Target, a plasmid stabilization system protein from Terriglobus roseus: MAFPIELTRRAERDLAHIAKFVEVQLHQAASDWFVGLTDTILSLRHLPKRGSLVAGKSGRRQLFYGSKPHVYKVIYVVNDTAGKVTILQVRHGARRPIR

Starting binder, a 126-residue nanobody: QVQLQESGGGLVQAGGSLRLSCAASGGTALLYRMAWFRQAPGKAREFAAGIEVNHGNTDYEDSVKGRFTISRDNAKNTMYLQMNSLKPEDTAVYYCAAQTLSVTDMYRSPSGYRYWGKGTQVTVSS

In silico complex, binder last:
Amino acid sequence: MAFPIELTRRAERDLAHIAKFVEVQLHQAASDWFVGLTDTILSLRHLPKRGSLVAGKSGRRQLFYGSKPHVYKVIYVVNDTAGKVTILQVRHGARRPIR
Amino acid sequence: QVQLQESGGGLVQAGGSLRLSCAASGGTALLYRMAWFRQAPGKAREFAAGIEVNHGNTDYEDSVKGRFTISRDNAKNTMYLQMNSLKPEDTAVYYCAAQTLSVTDMYRSPSGYRYWGKGTQVTVSS
């Protein structure tokens, strides 16, 4: 059974800001890219614990979407008792060291 | 805030056709599903047809399957309902509804949809 997805108000604002920033209304490529991000979020309905744990943040997990220099992190929690996934925020990923 | 506006309702003879439109505006990037619900006089609001925004998968209530076709123009953020072979029992107020990425398995229930239009009257005469 698929887990329901809940977005916090923070996550909704983050997604709206990203959609405006990449200009999904004006460009098909930007729209296709953004659909990939939302598909990544929706994929958490299945196997939601596959995202890595965020260090120092008990229970928080992350998935990455995109490619350099535009990588985004989806930060979320899985509530096994309630049987749901809560998306806490979506933010631009920090640049990872290449060494 | 997503805003939904229906158009295309009216009076039509049995056997005729109508095409409903639902224009979506506002924060449409978060939309996951859109649907048409209908409410006949004295009855509860019921699911007629639904469509996934990004991938186009459709779903139809049995009583309209084969007669109604739901579609969406993603560039215009507009959903359509082509209604053919209309019957007097199709008489209802038709509502456009939208569900965001906060999704459940309630695809055919009004409670699964966060945003609603004001409705458009469809009247099918004998």

The site spanned a helical surface of the target, including Glu12, Leu15, Phe34, Val35, Thr38, Asp39, Leu42 and Arg45, and a neighboring strand carrying Ile5 and Leu7. The nanobody met it with all three CDR loops. Numbering is sequential along each chain and follows no antibody scheme.

All structures and outcomes here were computed rather than measured, so real binding may differ. Each round was compared with the reference, the best design up to that point.

## Round 1: A29D, Y107F and R114Q

Together, A29D, Y107F and R114Q were predicted to weaken binding. The nanobody adopted a different pose, with position 29 leaving the target's Phe34 for a salt bridge with Arg45. Phe107 lacked the tyrosine's hydrogen bond to Arg45, and Gln114 rested against Thr38 instead of pairing with Glu12. No one substitution could be blamed, and the starting design remained the reference.

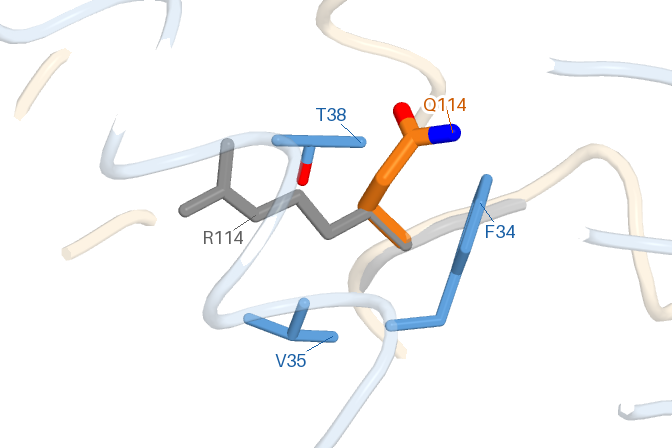
R114Q with target Phe34, Val35 and Thr38, the old binder overlaid on the new pose (old side chain gray, new orange, target residues blue). These views use one predicted model apiece and draw its polar contacts as dashes; some don't hold up in repeat predictions, and the text doesn't count them.

## Round 2: D105V

Applied to the reference, D105V disfavored predicted binding. Asp105 in CDR3 had formed a salt bridge with the target's Arg45, which uncharged valine cannot do. The variant had no reliable pose, suggesting that this charge pair helped anchor the loop.

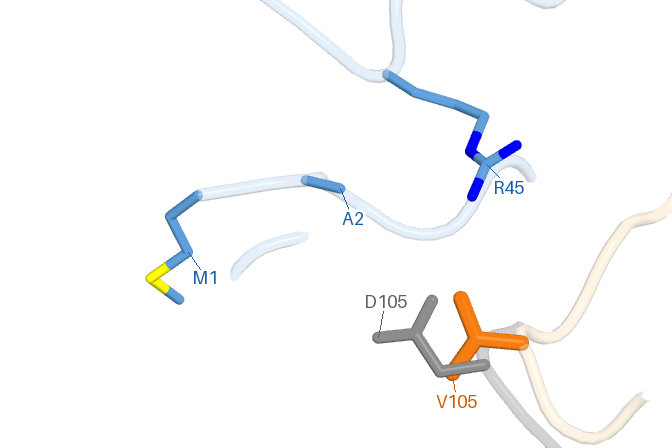
D105V with target Met1, Ala2 and Arg45.

## Round 3: V103D

The modelled interaction between the target and the V103D variant benefited. This CDR3 position kept its backbone hydrogen bond to the target's Ile5 but lost its packing against Ile5, Leu42 and Arg45. The binder's Arg114 also came close to the like-charged target Arg9. These contacts did not explain the gain. The variant became the reference.

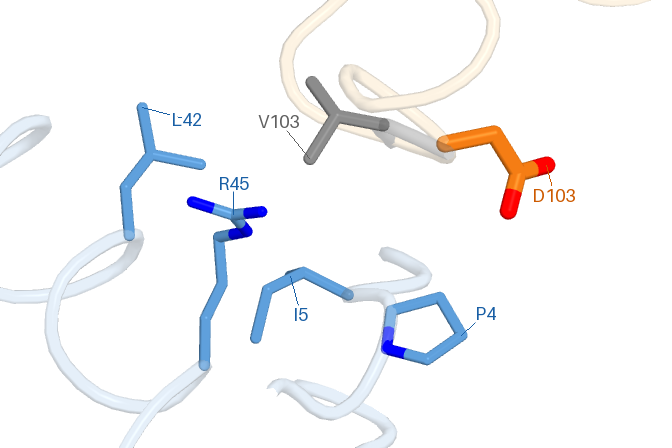
V103D with target Pro4, Ile5, Leu42 and Arg45.

## Round 4: N54D

What N54D did to predicted binding was weaken it greatly. Both side chains at this CDR2 position lay against the target's Val35, so the contacts gave no explanation. Possibly a negative charge was unwelcome beside a nonpolar residue and near the target's Asp39.

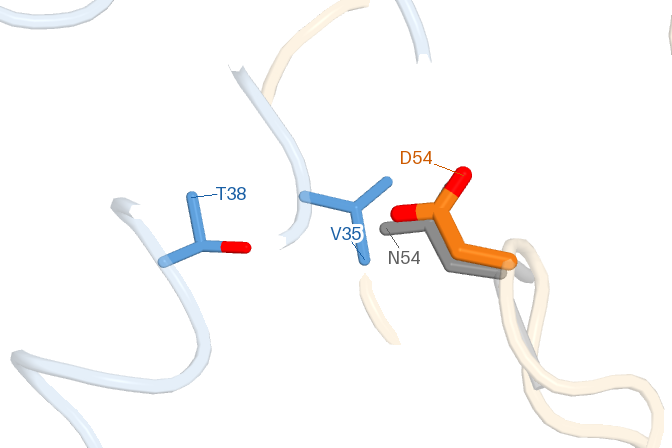
N54D with target Val35 and Thr38.

## Round 5: N54R

Introduced into the reference, N54R was expected to disfavor binding. Arg54 kept the Val35 contact and added a hydrogen bond to the target's Thr38 and a salt bridge with Asp39. The binder's Leu30 and Leu101 also gained packing, but its His55 lost a hydrogen bond to Asp39. Arginine may have displaced an existing partner, so more contacts need not mean a better design.

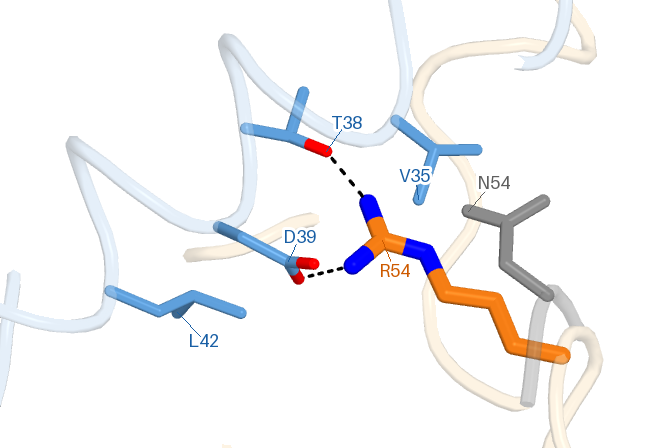
N54R with target Val35, Thr38, Asp39 and Leu42.

## Round 6: S102F

The interaction with the S102F variant was predicted to suffer badly. Ser102 in CDR3 had made a hydrogen bond to the backbone of the target's Leu7. Phenylalanine has no hydroxyl and probably needed too much room beside the strand, and the pose became uncertain.

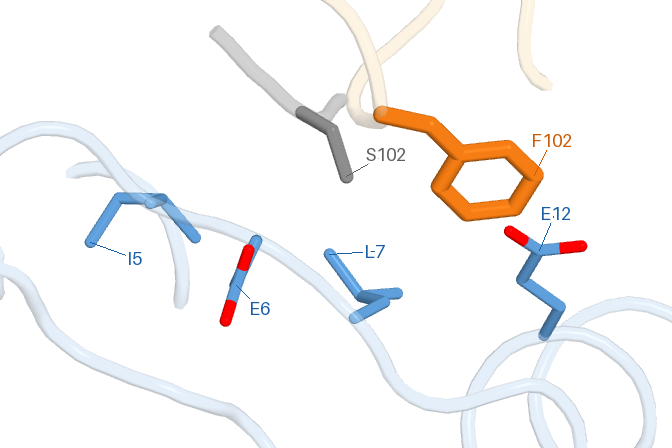
S102F with target Ile5, Glu6, Leu7 and Glu12.

## Round 7: L30T, S102L and D105E

The computed effect of L30T, S102L and D105E was to weaken binding sharply, with no dependable pose. Threonine shortened the CDR1 side chain that had lain against the target's Glu12 and Leu15, and leucine removed the hydroxyl facing Leu7. Glutamate kept the charge opposite Arg45 but lengthened its reach. Their individual effects could not be separated.

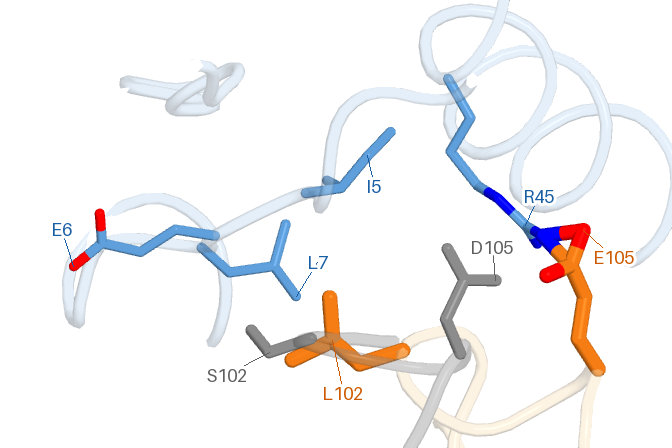
S102L and D105E with target Ile5, Glu6, Leu7 and Arg45.

## Round 8: L101R

Applied to the reference, L101R strongly disfavored modelled binding. Leu101 in CDR3 had nestled among the target's Leu7, Thr38 and Leu42, between strand and helix. Burying a long, charged side chain in this largely nonpolar space was probably costly, and the variant could not be placed with confidence.

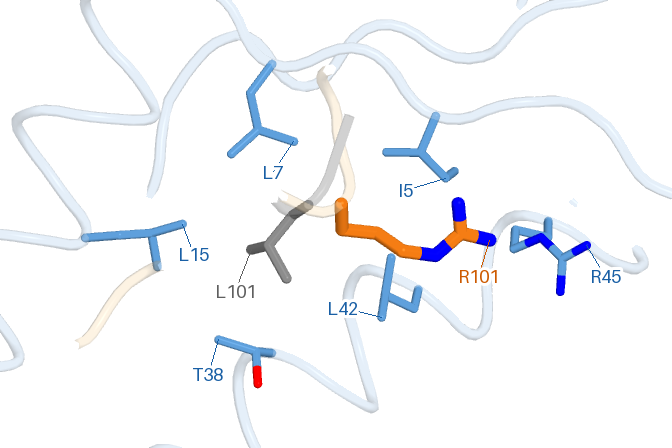
L101R, overlaid on the earlier design's pose, with target Ile5, Leu7, Leu15, Thr38, Leu42 and Arg45.

## Round 9: D103T

The predicted interaction between the target and the D103T variant suffered greatly. Thr103 only grazed the target's Ile5, and the backbone hydrogen bond was gone. New packing of the binder's His55 against target Asp39 did not compensate. Valine, similarly branched, had supported that bond, so branching alone was an unlikely cause.

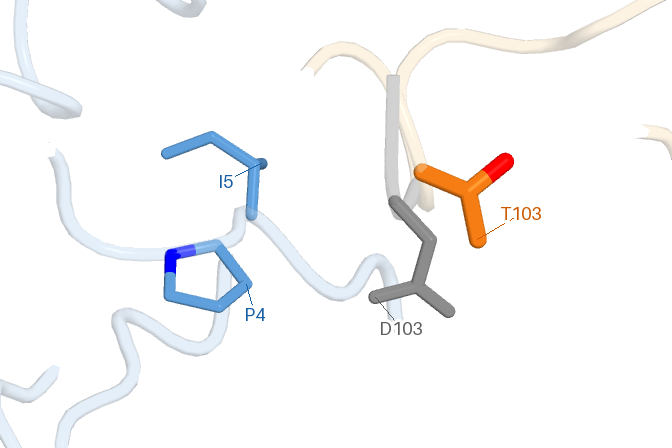
D103T with target Pro4 and Ile5.

## Round 10: A29R, L31I and N54G

What A29R, L31I and N54G did to expected binding was weaken it severely. The binder's Ala29 had touched the target's Phe34, Asn54 had touched Val35, and Leu31 had no lasting contact. Added bulk at position 29 or the missing side chain at 54 might have mattered, but without a credible pose the cause stayed open.

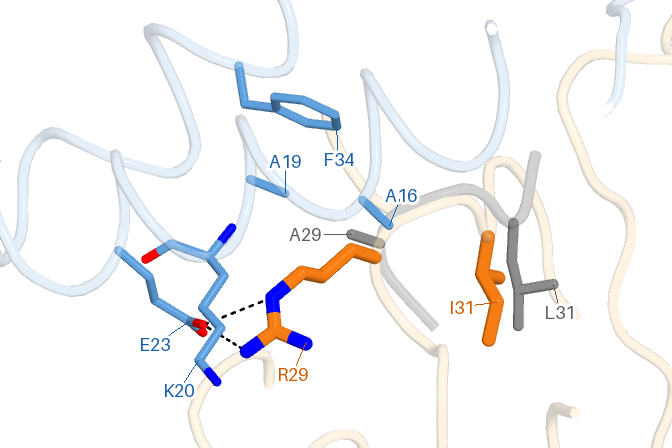
A29R and L31I with target Ala16, Ala19, Lys20, Glu23 and Phe34.

## Round 11: L30F, L101F and S102T

Made together, L30F, L101F and S102T heavily disfavored predicted binding, and the pose was unresolved. Aromatic rings replaced two leucines that packed against the target, while threonine kept the hydroxyl facing its Leu7 but added a methyl group. All three enlarged a contacting side chain, so crowding was plausible, though none was tested alone.

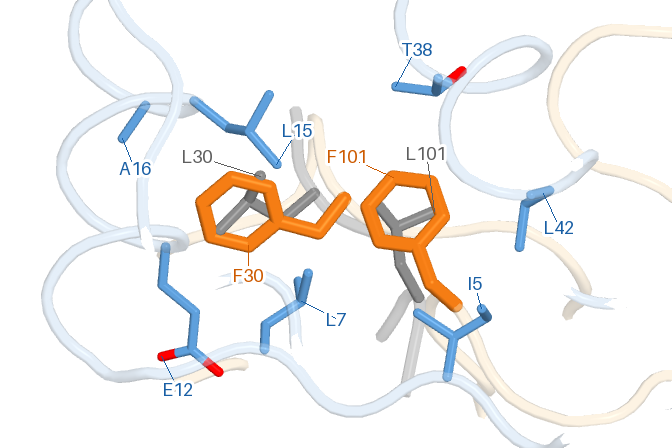
L101F and L30F with target Ile5, Leu7, Glu12, Leu15, Ala16, Thr38 and Leu42.

## Round 12: D103S

The interaction with the D103S variant was computed to suffer. Like threonine, serine barely reached the target's Ile5 and lost the backbone hydrogen bond. Since that bond uses main-chain atoms, the side chain probably acted indirectly, by influencing how CDR3 lay against the strand.

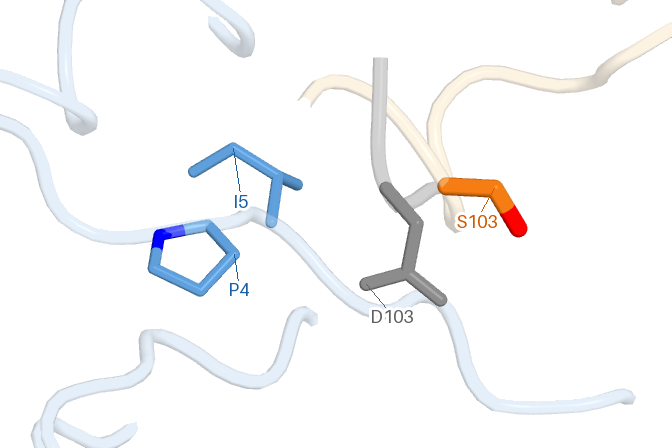
D103S with target Pro4 and Ile5.

## Round 13: L101F, S102D and D105Y

The combination of L101F, S102D and D105Y was predicted to weaken binding greatly. It altered three CDR3 contacts at once: the leucine between strand and helix, the hydroxyl facing the target's Leu7, and the charge paired with Arg45. No trustworthy pose emerged, and any of the three might have contributed.

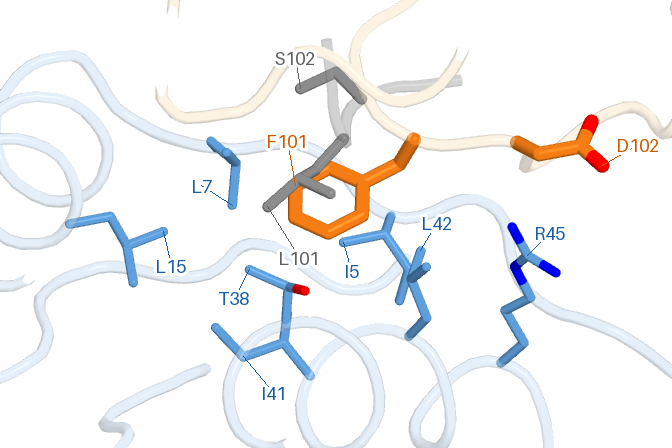
L101F and S102D with target Ile5, Leu7, Leu15, Thr38, Ile41, Leu42 and Arg45.

## Round 14: L30R

Applied to the reference, L30R strongly disfavored expected binding. Leu30 had packed against the target's Glu12 and Leu15. Arginine could in principle pair with that glutamate, yet the variant found no convincing pose. The position probably relied on nonpolar packing, despite its charged neighbor.

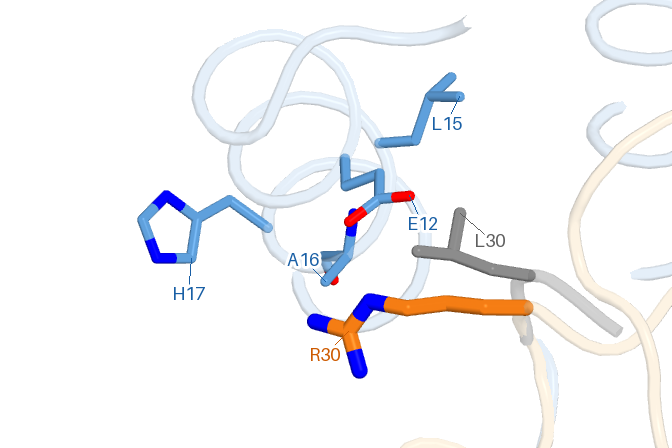
L30R, overlaid on the earlier design's pose, with target Glu12, Leu15, Ala16 and His17.

## Round 15: T104V

The modelled interaction between the target and the T104V variant benefited. Thr104 in CDR3 had only brushed the target's Leu42 and Arg45, whereas valine packed against both. Exchanging a hydroxyl for a methyl group likely suited the leucine and the arginine's nonpolar stem. The binder's Asp105 also gained packing on Arg45, and its Arg114 no longer crowded target Arg9. This variant, carrying V103D and T104V, became the reference.

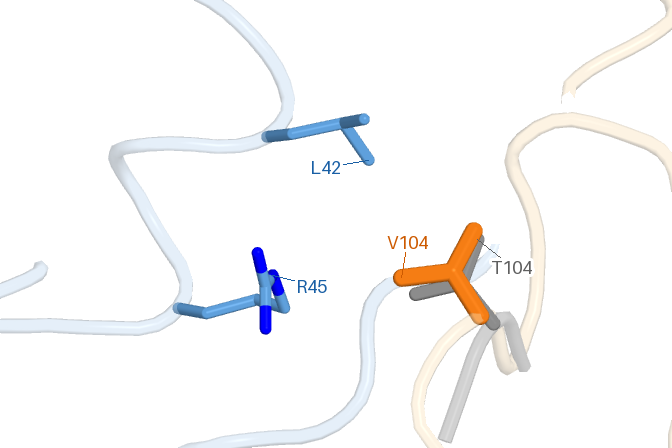
T104V with target Leu42 and Arg45.

## Round 16: D103F, G112S and R114K

What D103F, G112S and R114K did to predicted binding was strengthen it. Phe103 kept the backbone hydrogen bond to the target's Ile5 and added packing against Pro4, Glu6 and Lys84. Position 112 made no persistent contact before or after, and Lys114 preserved the salt bridge with Glu12. The aromatic packing was a plausible contributor, but its effect was not isolated. All three were kept.

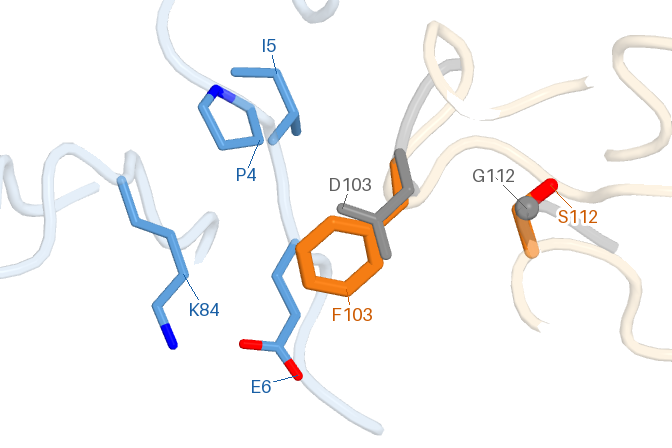
D103F and G112S with target Pro4, Ile5, Glu6 and Lys84.

## The design and its target

The best design came from round 16 and differed from the start by V103F, T104V, G112S and R114K. It was predicted to bind far better, through a confidently modelled interface.

Its sequence: QVQLQESGGGLVQAGGSLRLSCAASGGTALLYRMAWFRQAPGKAREFAAGIEVNHGNTDYEDSVKGRFTISRDNAKNTMYLQMNSLKPEDTAVYYCAAQTLSFVDMYRSPSSYKYWGKGTQVTVSS

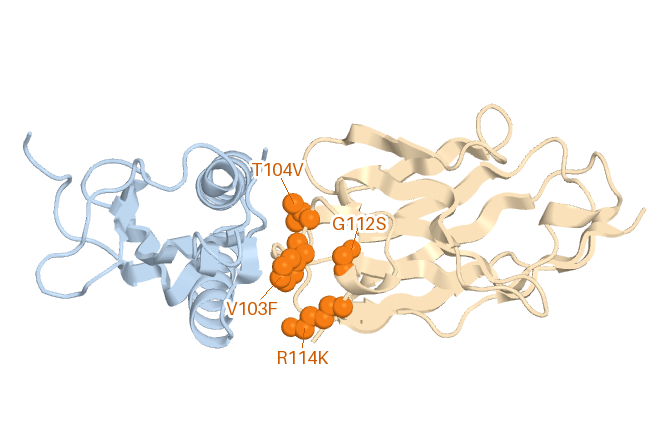
The whole final complex, with the target pale blue, the binder pale orange and side chains differing from the start as orange spheres.

The predictions favored a binder centered on CDR3. They preferred leucine at 101 among the target's Leu7, Thr38 and Leu42, and a small serine at 102 bonded to the Leu7 backbone. Position 103 did best when it kept its backbone bond to Ile5, with phenylalanine in the best design. Nonpolar valine at 104 and acidic aspartate at 105 together engaged the target's Arg45.

Around this core, the favored design placed Leu30 against the target's Glu12, Leu15, Ala16 and Phe34, Tyr32 against Leu42, and neutral Asn54 against Val35. Its His55 bonded to Asp39, and a positive side chain at 114 paired with Glu12.

The predictions argued against arginine at binder positions 30 or 101, aspartate or arginine at 54, phenylalanine at 102, serine or threonine at 103, and replacing the charge at 105 with valine.